Designing a minibinder for a Pseudomonas phosphopantetheine-binding protein

The target is a phosphopantetheine-binding protein from an unclassified Pseudomonas, or possibly one domain of it. The site is a helical surface where hydrophobic side chains lie among polar and positively charged ones.

Target sequence: PKPELGQSRREFVAPQSELEQRLAGIWQELLKVEQVGLHDNFFELGGHSLLVVRLVSRIKTELYVEVPIQDAYLADDLGALAALVARNAGPAEHDYDAIFDALDELEAFDA

Starting binder, 92 residues: DEKKEIVEEGIDKFEDLMEDEIEEKKDEVLEAMENGEDEEEIKEALNDFYSLLNAFKEFLDFVEELLEEEDITEDELEEALEDYIEDFLNNQ

Predicted structure:
Amino acid sequence: PKPELGQSRREFVAPQSELEQRLAGIWQELLKVEQVGLHDNFFELGGHSLLVVRLVSRIKTELYVEVPIQDAYLADDLGALAALVARNAGPAEHDYDAIFDALDELEAFDA
Amino acid sequence: DEKKEIVEEGIDKFEDLMEDEIEEKKDEVLEAMENGEDEEEIKEALNDFYSLLNAFKEFLDFVEELLEEEDITEDELEEALEDYIEDFLNNQ
């Protein structure tokens, strides 16, 4: 049987949101791993302090979000990192989609 | 492309220079916590550790700024990275 290299013993849950999937891609490139799950820990997959800095830089250049290094360092898993990125992105980054969804729901009820 | 390769090589070089010091500062935080000593001493060790990580981030920010220059040549990029690293070593 093949050893589970870099994989947590927790049950695998694939990234769900677009943000989670993009962050997983960044992790795959930085950590040189083929698969990143929602509950995976950056350091358990082979990450280290300097890779956290590269991660924050990639998030800035690819996702246009500035995340404090201290907060990224302390994120427990991919999901926590995604939540952190979303908090630091602000409403303008994704408010068009959310606004359209909200307006559609309001129109359905105004009848 | 060639500029991306130059950048990655410079980043790897700067990372190599910082690896030992970052690990040393991380160990100092862990020792301070294990000894259960002075809360202020632990905070100081943590600040030192995060300051090193922020210094690396400042280098990466500098690299990003260089790449935004539309007219920068490969030679200018390489020289700028080497100059930054040399200044860092002289000011440690």

Every structure and outcome here comes from computation, not measurement.

The binder's first helix sits against the target's Leu50 and Arg54, while its second runs from the target's Ser49 and Tyr73, across Val53, to Lys60 and Thr61. Each design mutates the binder and is compared with the parent sequence, meaning the best one so far.

We begin with leucine in place of Phe49, on the second helix, and the modelled interaction gets much weaker. The phenylalanine rests against the target's Ser49 and Tyr73, whereas the mutant has no reliable docked position. Leucine probably cannot reproduce the ring's broad, flat surface.

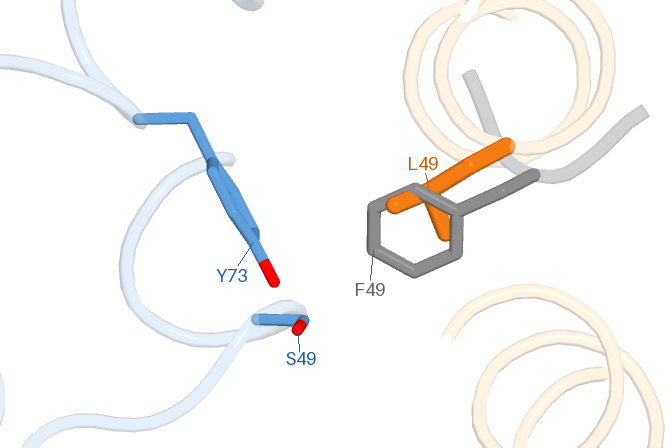
Leucine in place of Phe49 beside target Ser49 and Tyr73, with the old side chain gray, the new one orange and target residues blue. The close-ups each come from a single predicted structure, whose polar contacts are dashed; some don't hold up in repeat predictions, and the text doesn't count them.

Leucine in place of Lys57, on the same helix, is predicted to be advantageous. The lysine touches the target's Val56 and Ile69 but sits near the like charge of its Lys60. Leucine keeps those neighbors and adds the target's Val53 and Ser57, although the binder's Glu19 loses touch with target Leu50. Less repulsion and better hydrophobic packing plausibly explain the gain. This becomes the parent sequence.

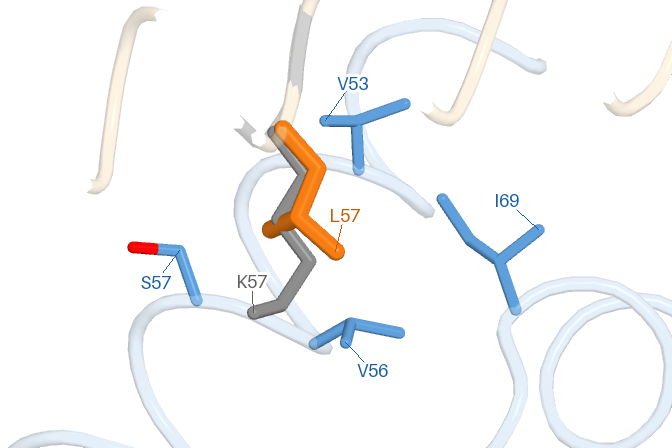
Leucine in place of Lys57 with target Val53, Val56, Ser57 and Ile69, the old binder overlaid on the new pose.

With methionine in place of Glu69, in a binder loop, predicted binding is essentially unchanged. Neither side chain holds a lasting contact with the target, and the parent sequence stays.

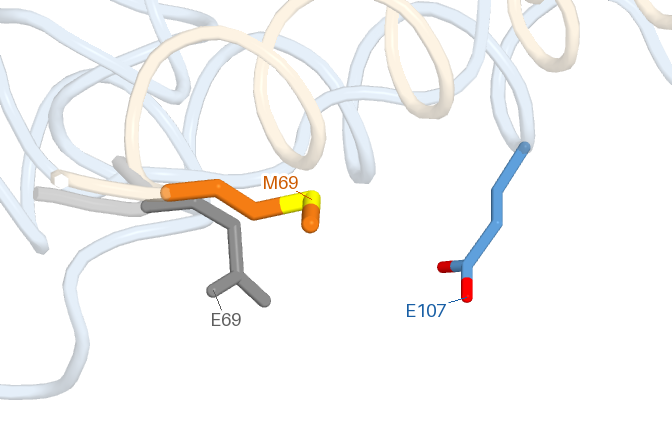
Methionine in place of Glu69, shown with target Glu107.

One design combines lysine in place of Glu64, alanine in place of Glu69 and leucine in place of Asp71. It is far less likely to bind, by the model. Position 64, on the second helix, touches the target's Thr61 before and after, and both loop positions stay out of steady contact. A new positive charge near the target's Lys60 could be unfavorable, but the contacts single out no cause.

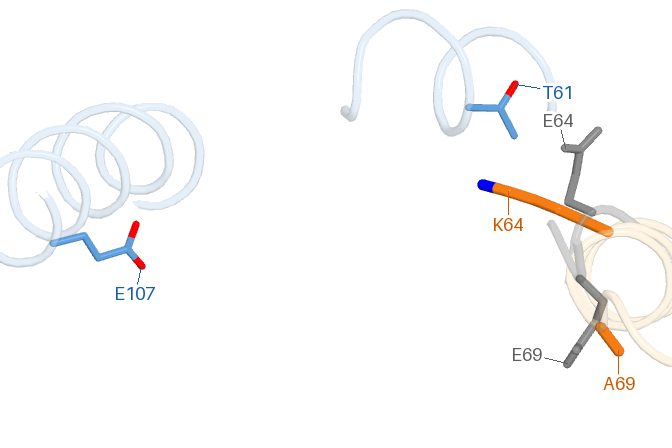
Lysine in place of Glu64 and alanine in place of Glu69, with target Thr61 and Glu107.

Valine in place of Glu8, on the first helix, makes the modelled interaction weaker. The glutamate forms a salt bridge with the target's Arg54. Valine, short and uncharged, makes no persistent contact, so the lost charge pair is the likely cost.

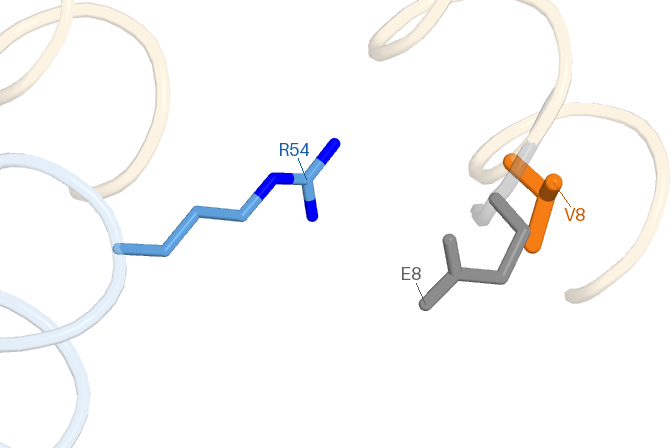
Valine in place of Glu8, near target Arg54.

Glutamine in place of Asn54, on the second helix, is predicted to be tolerated, with no real gain. Both amides only graze the target's Ile69, and the mutation is not kept.

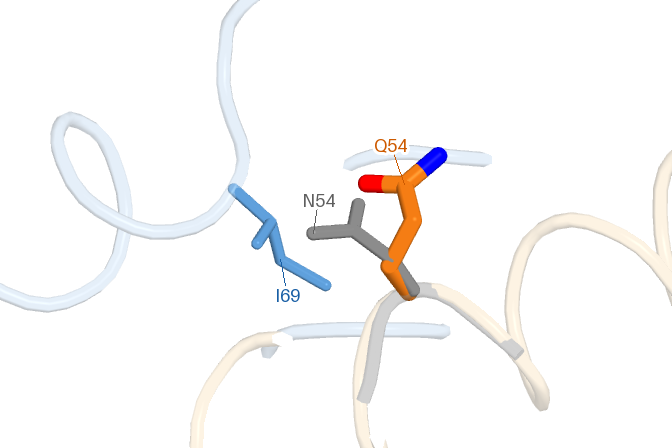
Glutamine in place of Asn54 near target Ile69, the old binder overlaid on the new pose.

Methionine in place of Glu68, at the end of that helix, leaves the modelled interaction about level. Neither residue engages the target steadily, so the added hydrophobic surface apparently goes unused.

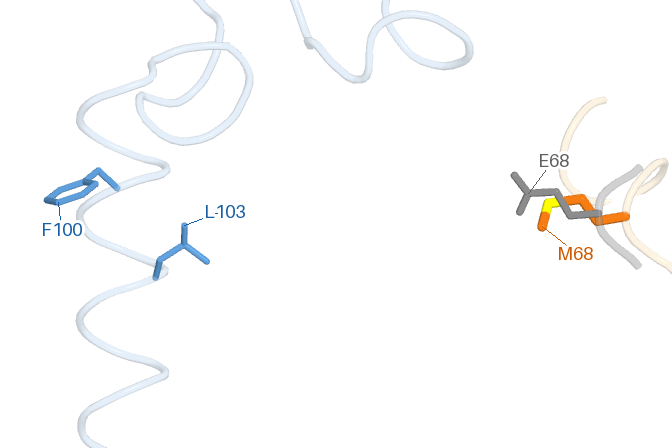
Methionine in place of Glu68, with target Phe100 and Leu103.

A design with tyrosine in place of Phe49 is expected to be a much weaker binder. The ring still lies against the target's Tyr73 and now hydrogen-bonds to both it and the target's Ser49, so the contacts alone do not explain the drop. Since leucine also fares badly, the position may need a ring without the extra reach and polarity of a hydroxyl.

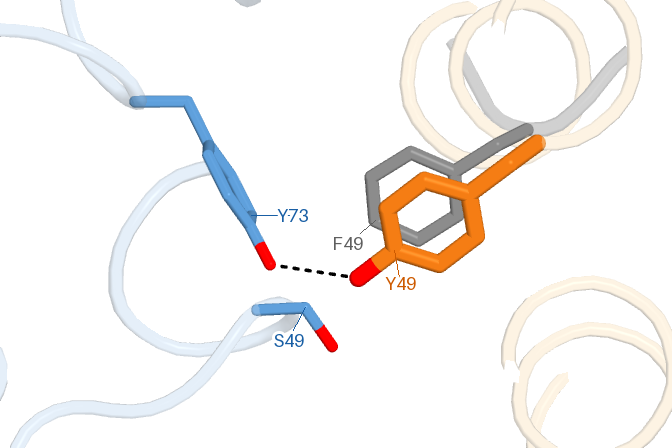
Tyrosine in place of Phe49, beside target Ser49 and Tyr73.

Tyrosine in place of Glu8 is predicted to be damaging. Like valine, it gives up the salt bridge to the target's Arg54 and finds no stable contact instead. Two very different neutral side chains losing ground suggests that the charge is what counts.

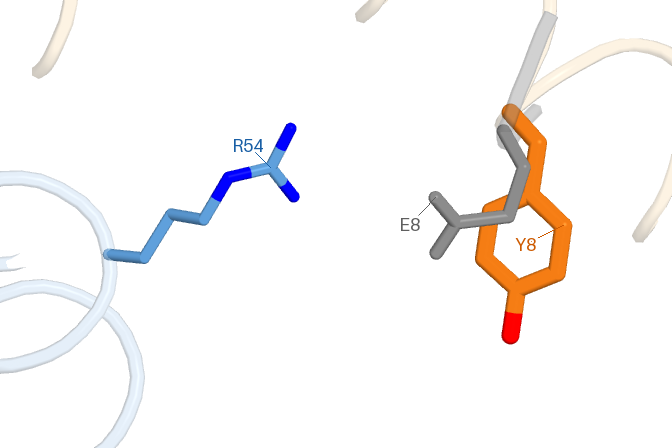
Tyrosine in place of Glu8, near target Arg54.

With tyrosine in place of Leu53, the modelled interaction gets far weaker. This leucine lies mid-interface on the second helix, nestled against the target's Ser49, Val53 and Ile69. The mutant cannot be placed with confidence, perhaps because a long, rigid ring does not fit that space.

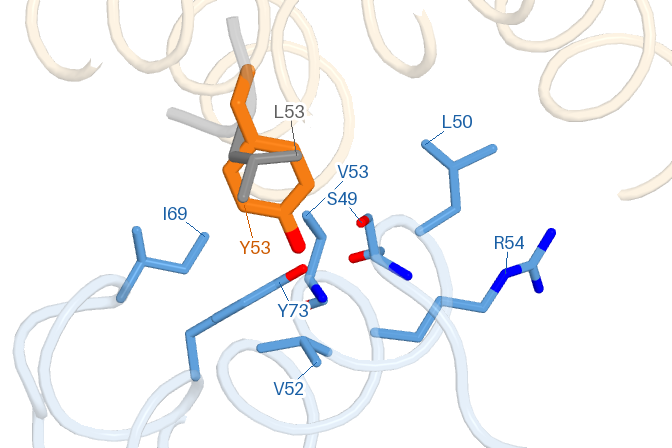
Tyrosine in place of Leu53, overlaid on the earlier pose among target Ser49, Leu50, Val52, Val53, Arg54, Ile69 and Tyr73.

Glutamate in place of Lys26, on the first helix, gives a design expected to be a much stronger binder. Lysine only brushes the target's Ser49 and Tyr73. Glutamate hydrogen-bonds to both and leans against the tyrosine, while the binder's Glu19 regains its contact with target Leu50. A carboxylate is a good acceptor for hydroxyl groups, which likely accounts for the gain. This is the new parent sequence.

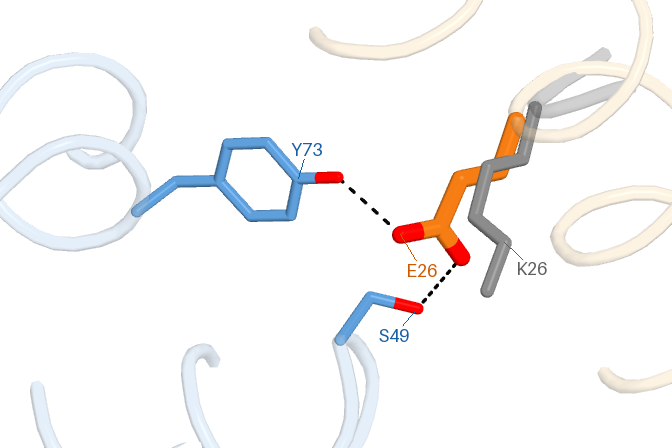
Glutamate in place of Lys26, with target Ser49 and Tyr73.

Tyrosine in place of Ile11, tyrosine in place of Glu26 and methionine in place of Leu60 are together predicted to be severely damaging. Tyr11 makes fuller contact with the target's Arg54, and Met60 keeps the leucine's contacts with target Val53, Arg54 and Ser57. Tyr26, however, loses the hydrogen bonds and only skims target Tyr73. Elsewhere, the binder's Leu57 picks up target Ile69 and its Glu19 leaves target Leu50. The missing hydrogen bonds are a reasonable suspect, though no mutation is tested alone.

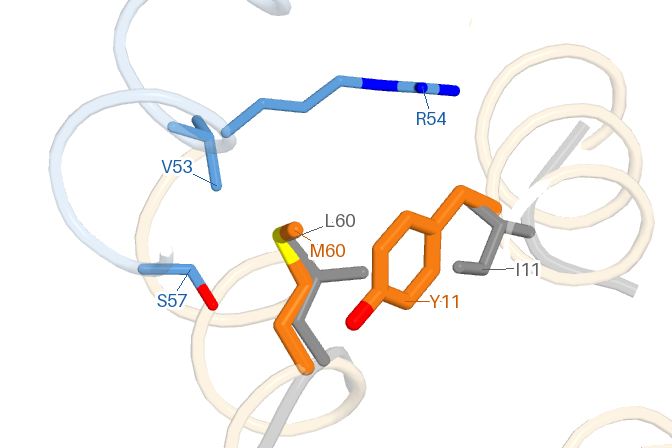
Methionine in place of Leu60 and tyrosine in place of Ile11, with target Val53, Arg54 and Ser57.

Phenylalanine in place of Tyr50, on the second helix, makes little difference to predicted binding. Either ring sits against the target's Gln70 and Tyr73, so the hydroxyl seems dispensable. The parent sequence keeps its tyrosine.

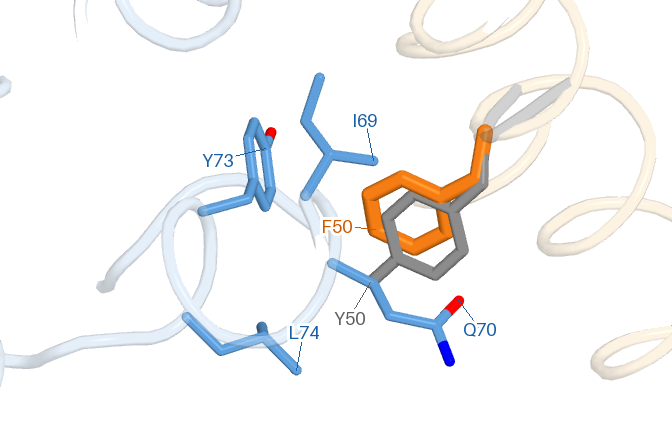
Phenylalanine in place of Tyr50, with target Ile69, Gln70, Tyr73 and Leu74.

Another design has glycine in place of Glu26, isoleucine in place of Leu57 and aspartate in place of Glu64. By the model it is much less likely to bind, and its placement is uncertain. Glycine removes the side chain that bonds to the target's Ser49 and Tyr73, isoleucine reshapes the one facing target Val53, Val56 and Ser57, and aspartate shortens the one touching target Thr61. Any of these could contribute.

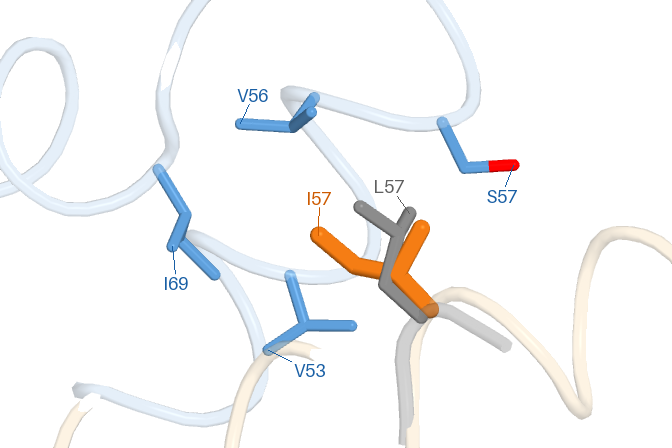
Isoleucine in place of Leu57, with target Val53, Val56, Ser57 and Ile69.

Serine in place of Leu46 is predicted to be tolerated, but offers no advantage and is not carried forward. This second-helix position has no steady contact with the target in either form.

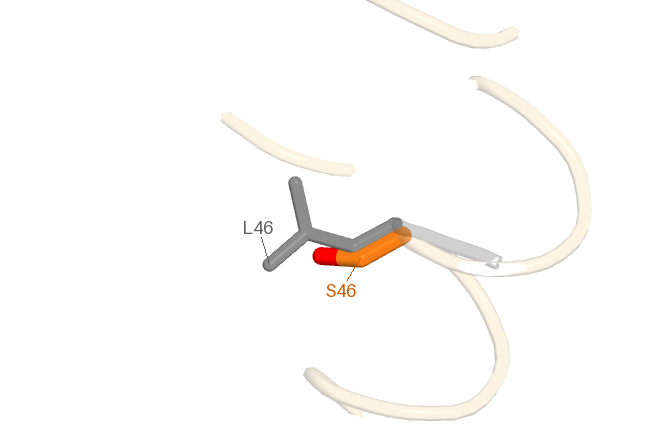
Serine in place of Leu46, with no target residue near enough to draw.

Arginine in place of Glu15, on the first helix, weakens the modelled interaction sharply. The glutamate both lies against the target's Leu50 and forms a salt bridge with its Arg54. The mutant has no dependable binding position, presumably because an attraction has become a repulsion.

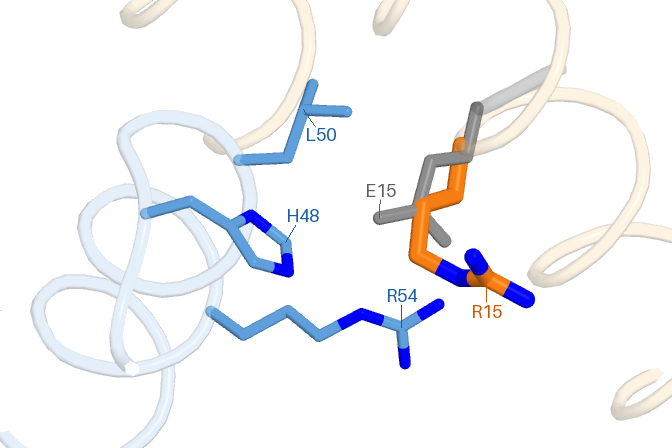
Arginine in place of Glu15, overlaid on the earlier pose with target His48, Leu50 and Arg54.

Aspartate in place of Glu15, methionine in place of Ile22 and tryptophan in place of Leu53 yield what is expected to be a far weaker binder. No trustworthy complex emerges. Aspartate keeps the charge but has less reach toward the target's Arg54, and methionine alters a first-helix contact with target Leu50. Tryptophan may crowd the space beside target Val53, as tyrosine seems to, but the three effects cannot be separated.

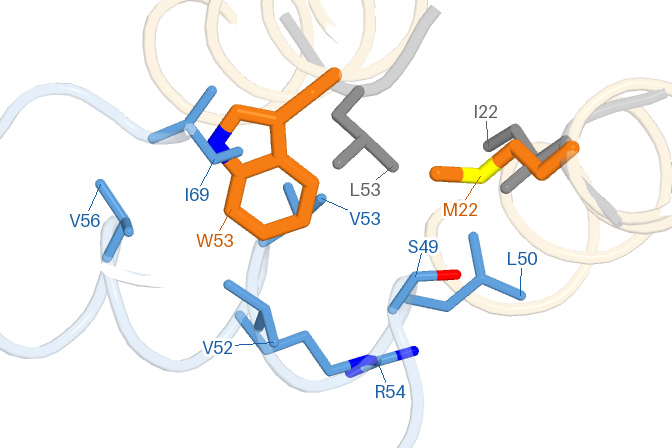
Tryptophan in place of Leu53 and methionine in place of Ile22, overlaid on the earlier pose with target Ser49, Leu50, Val52, Val53, Arg54, Val56 and Ile69.

With lysine in place of Glu41, on the second helix, the modelled interaction holds about steady. Neither residue has a lasting target contact. The binder's Ile22 slips off target Leu50 at no evident cost, and the parent sequence is unchanged.

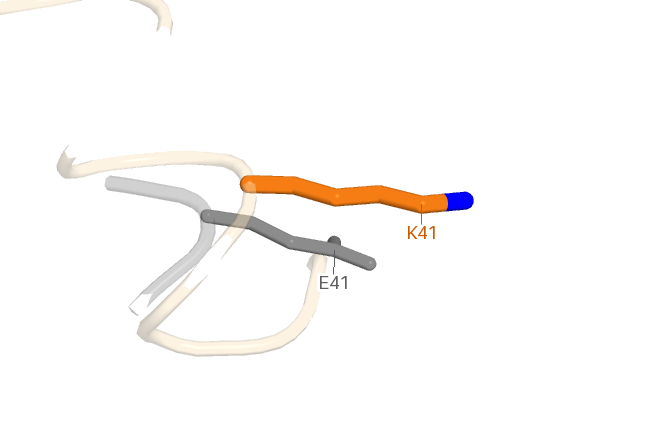
Lysine in place of Glu41, with no target residue near enough to draw.

Combining phenylalanine in place of Leu30, phenylalanine in place of Tyr50 and alanine in place of Phe56 makes the modelled interaction stronger. On the first helix, Phe30 lightly touches the target's Tyr73, where leucine had no steady contact. Phe50 stays against target Gln70 and Tyr73. On the second helix, Ala56 keeps the old ring's contact with target Val53 but gives up target Leu50. The mutation at 50 was neutral alone, which points toward the other two or the combination, though the contacts do not clearly explain the gain. All three are kept.

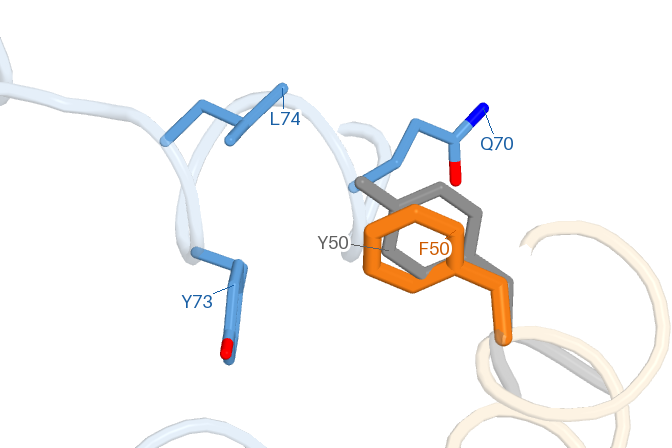
Phenylalanine in place of Tyr50, with target Gln70, Tyr73 and Leu74.

That design, carrying Glu26, Phe30, Phe50, Ala56 and Leu57, is the best overall. It has a confidently modelled interface and is expected to be a much stronger binder than the starting sequence.

Final binder: DEKKEIVEEGIDKFEDLMEDEIEEKEDEVFEAMENGEDEEEIKEALNDFFSLLNAALEFLDFVEELLEEEDITEDELEEALEDYIEDFLNNQ

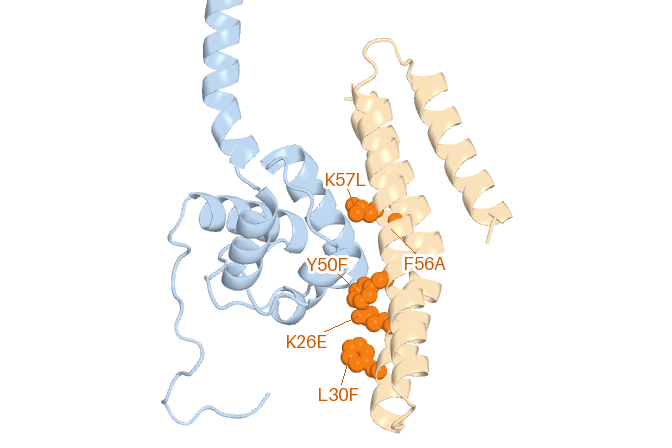
The final complex, with the target pale blue, the binder pale orange and side chains that differ from the start as orange spheres.

The predictions favor a binder with a hydrophobic middle and acidic side chains around it. Over the target's Val53 and its neighbors, they favor leucines at binder positions 53 and 57, accompanied by Leu60, while alanine suffices at 56 in the final design. The target's Arg54 is best met with negative charge, supplied by the binder's Glu8, Asp12 and Glu15, and the target's Lys60 pairs with binder Asp61. At the target's Ser49 and Tyr73, the model prefers a hydrogen-bonding glutamate at binder position 26 and phenylalanine at 49, with either phenylalanine or tyrosine at 50.

The predictions argue against positive charge facing the target's Arg54 or Lys60, neutral replacements for the binder's Glu8, a bulky ring at binder position 53, and leucine or tyrosine at 49. Single mutations at binder positions with little or no target contact bring no predicted gain.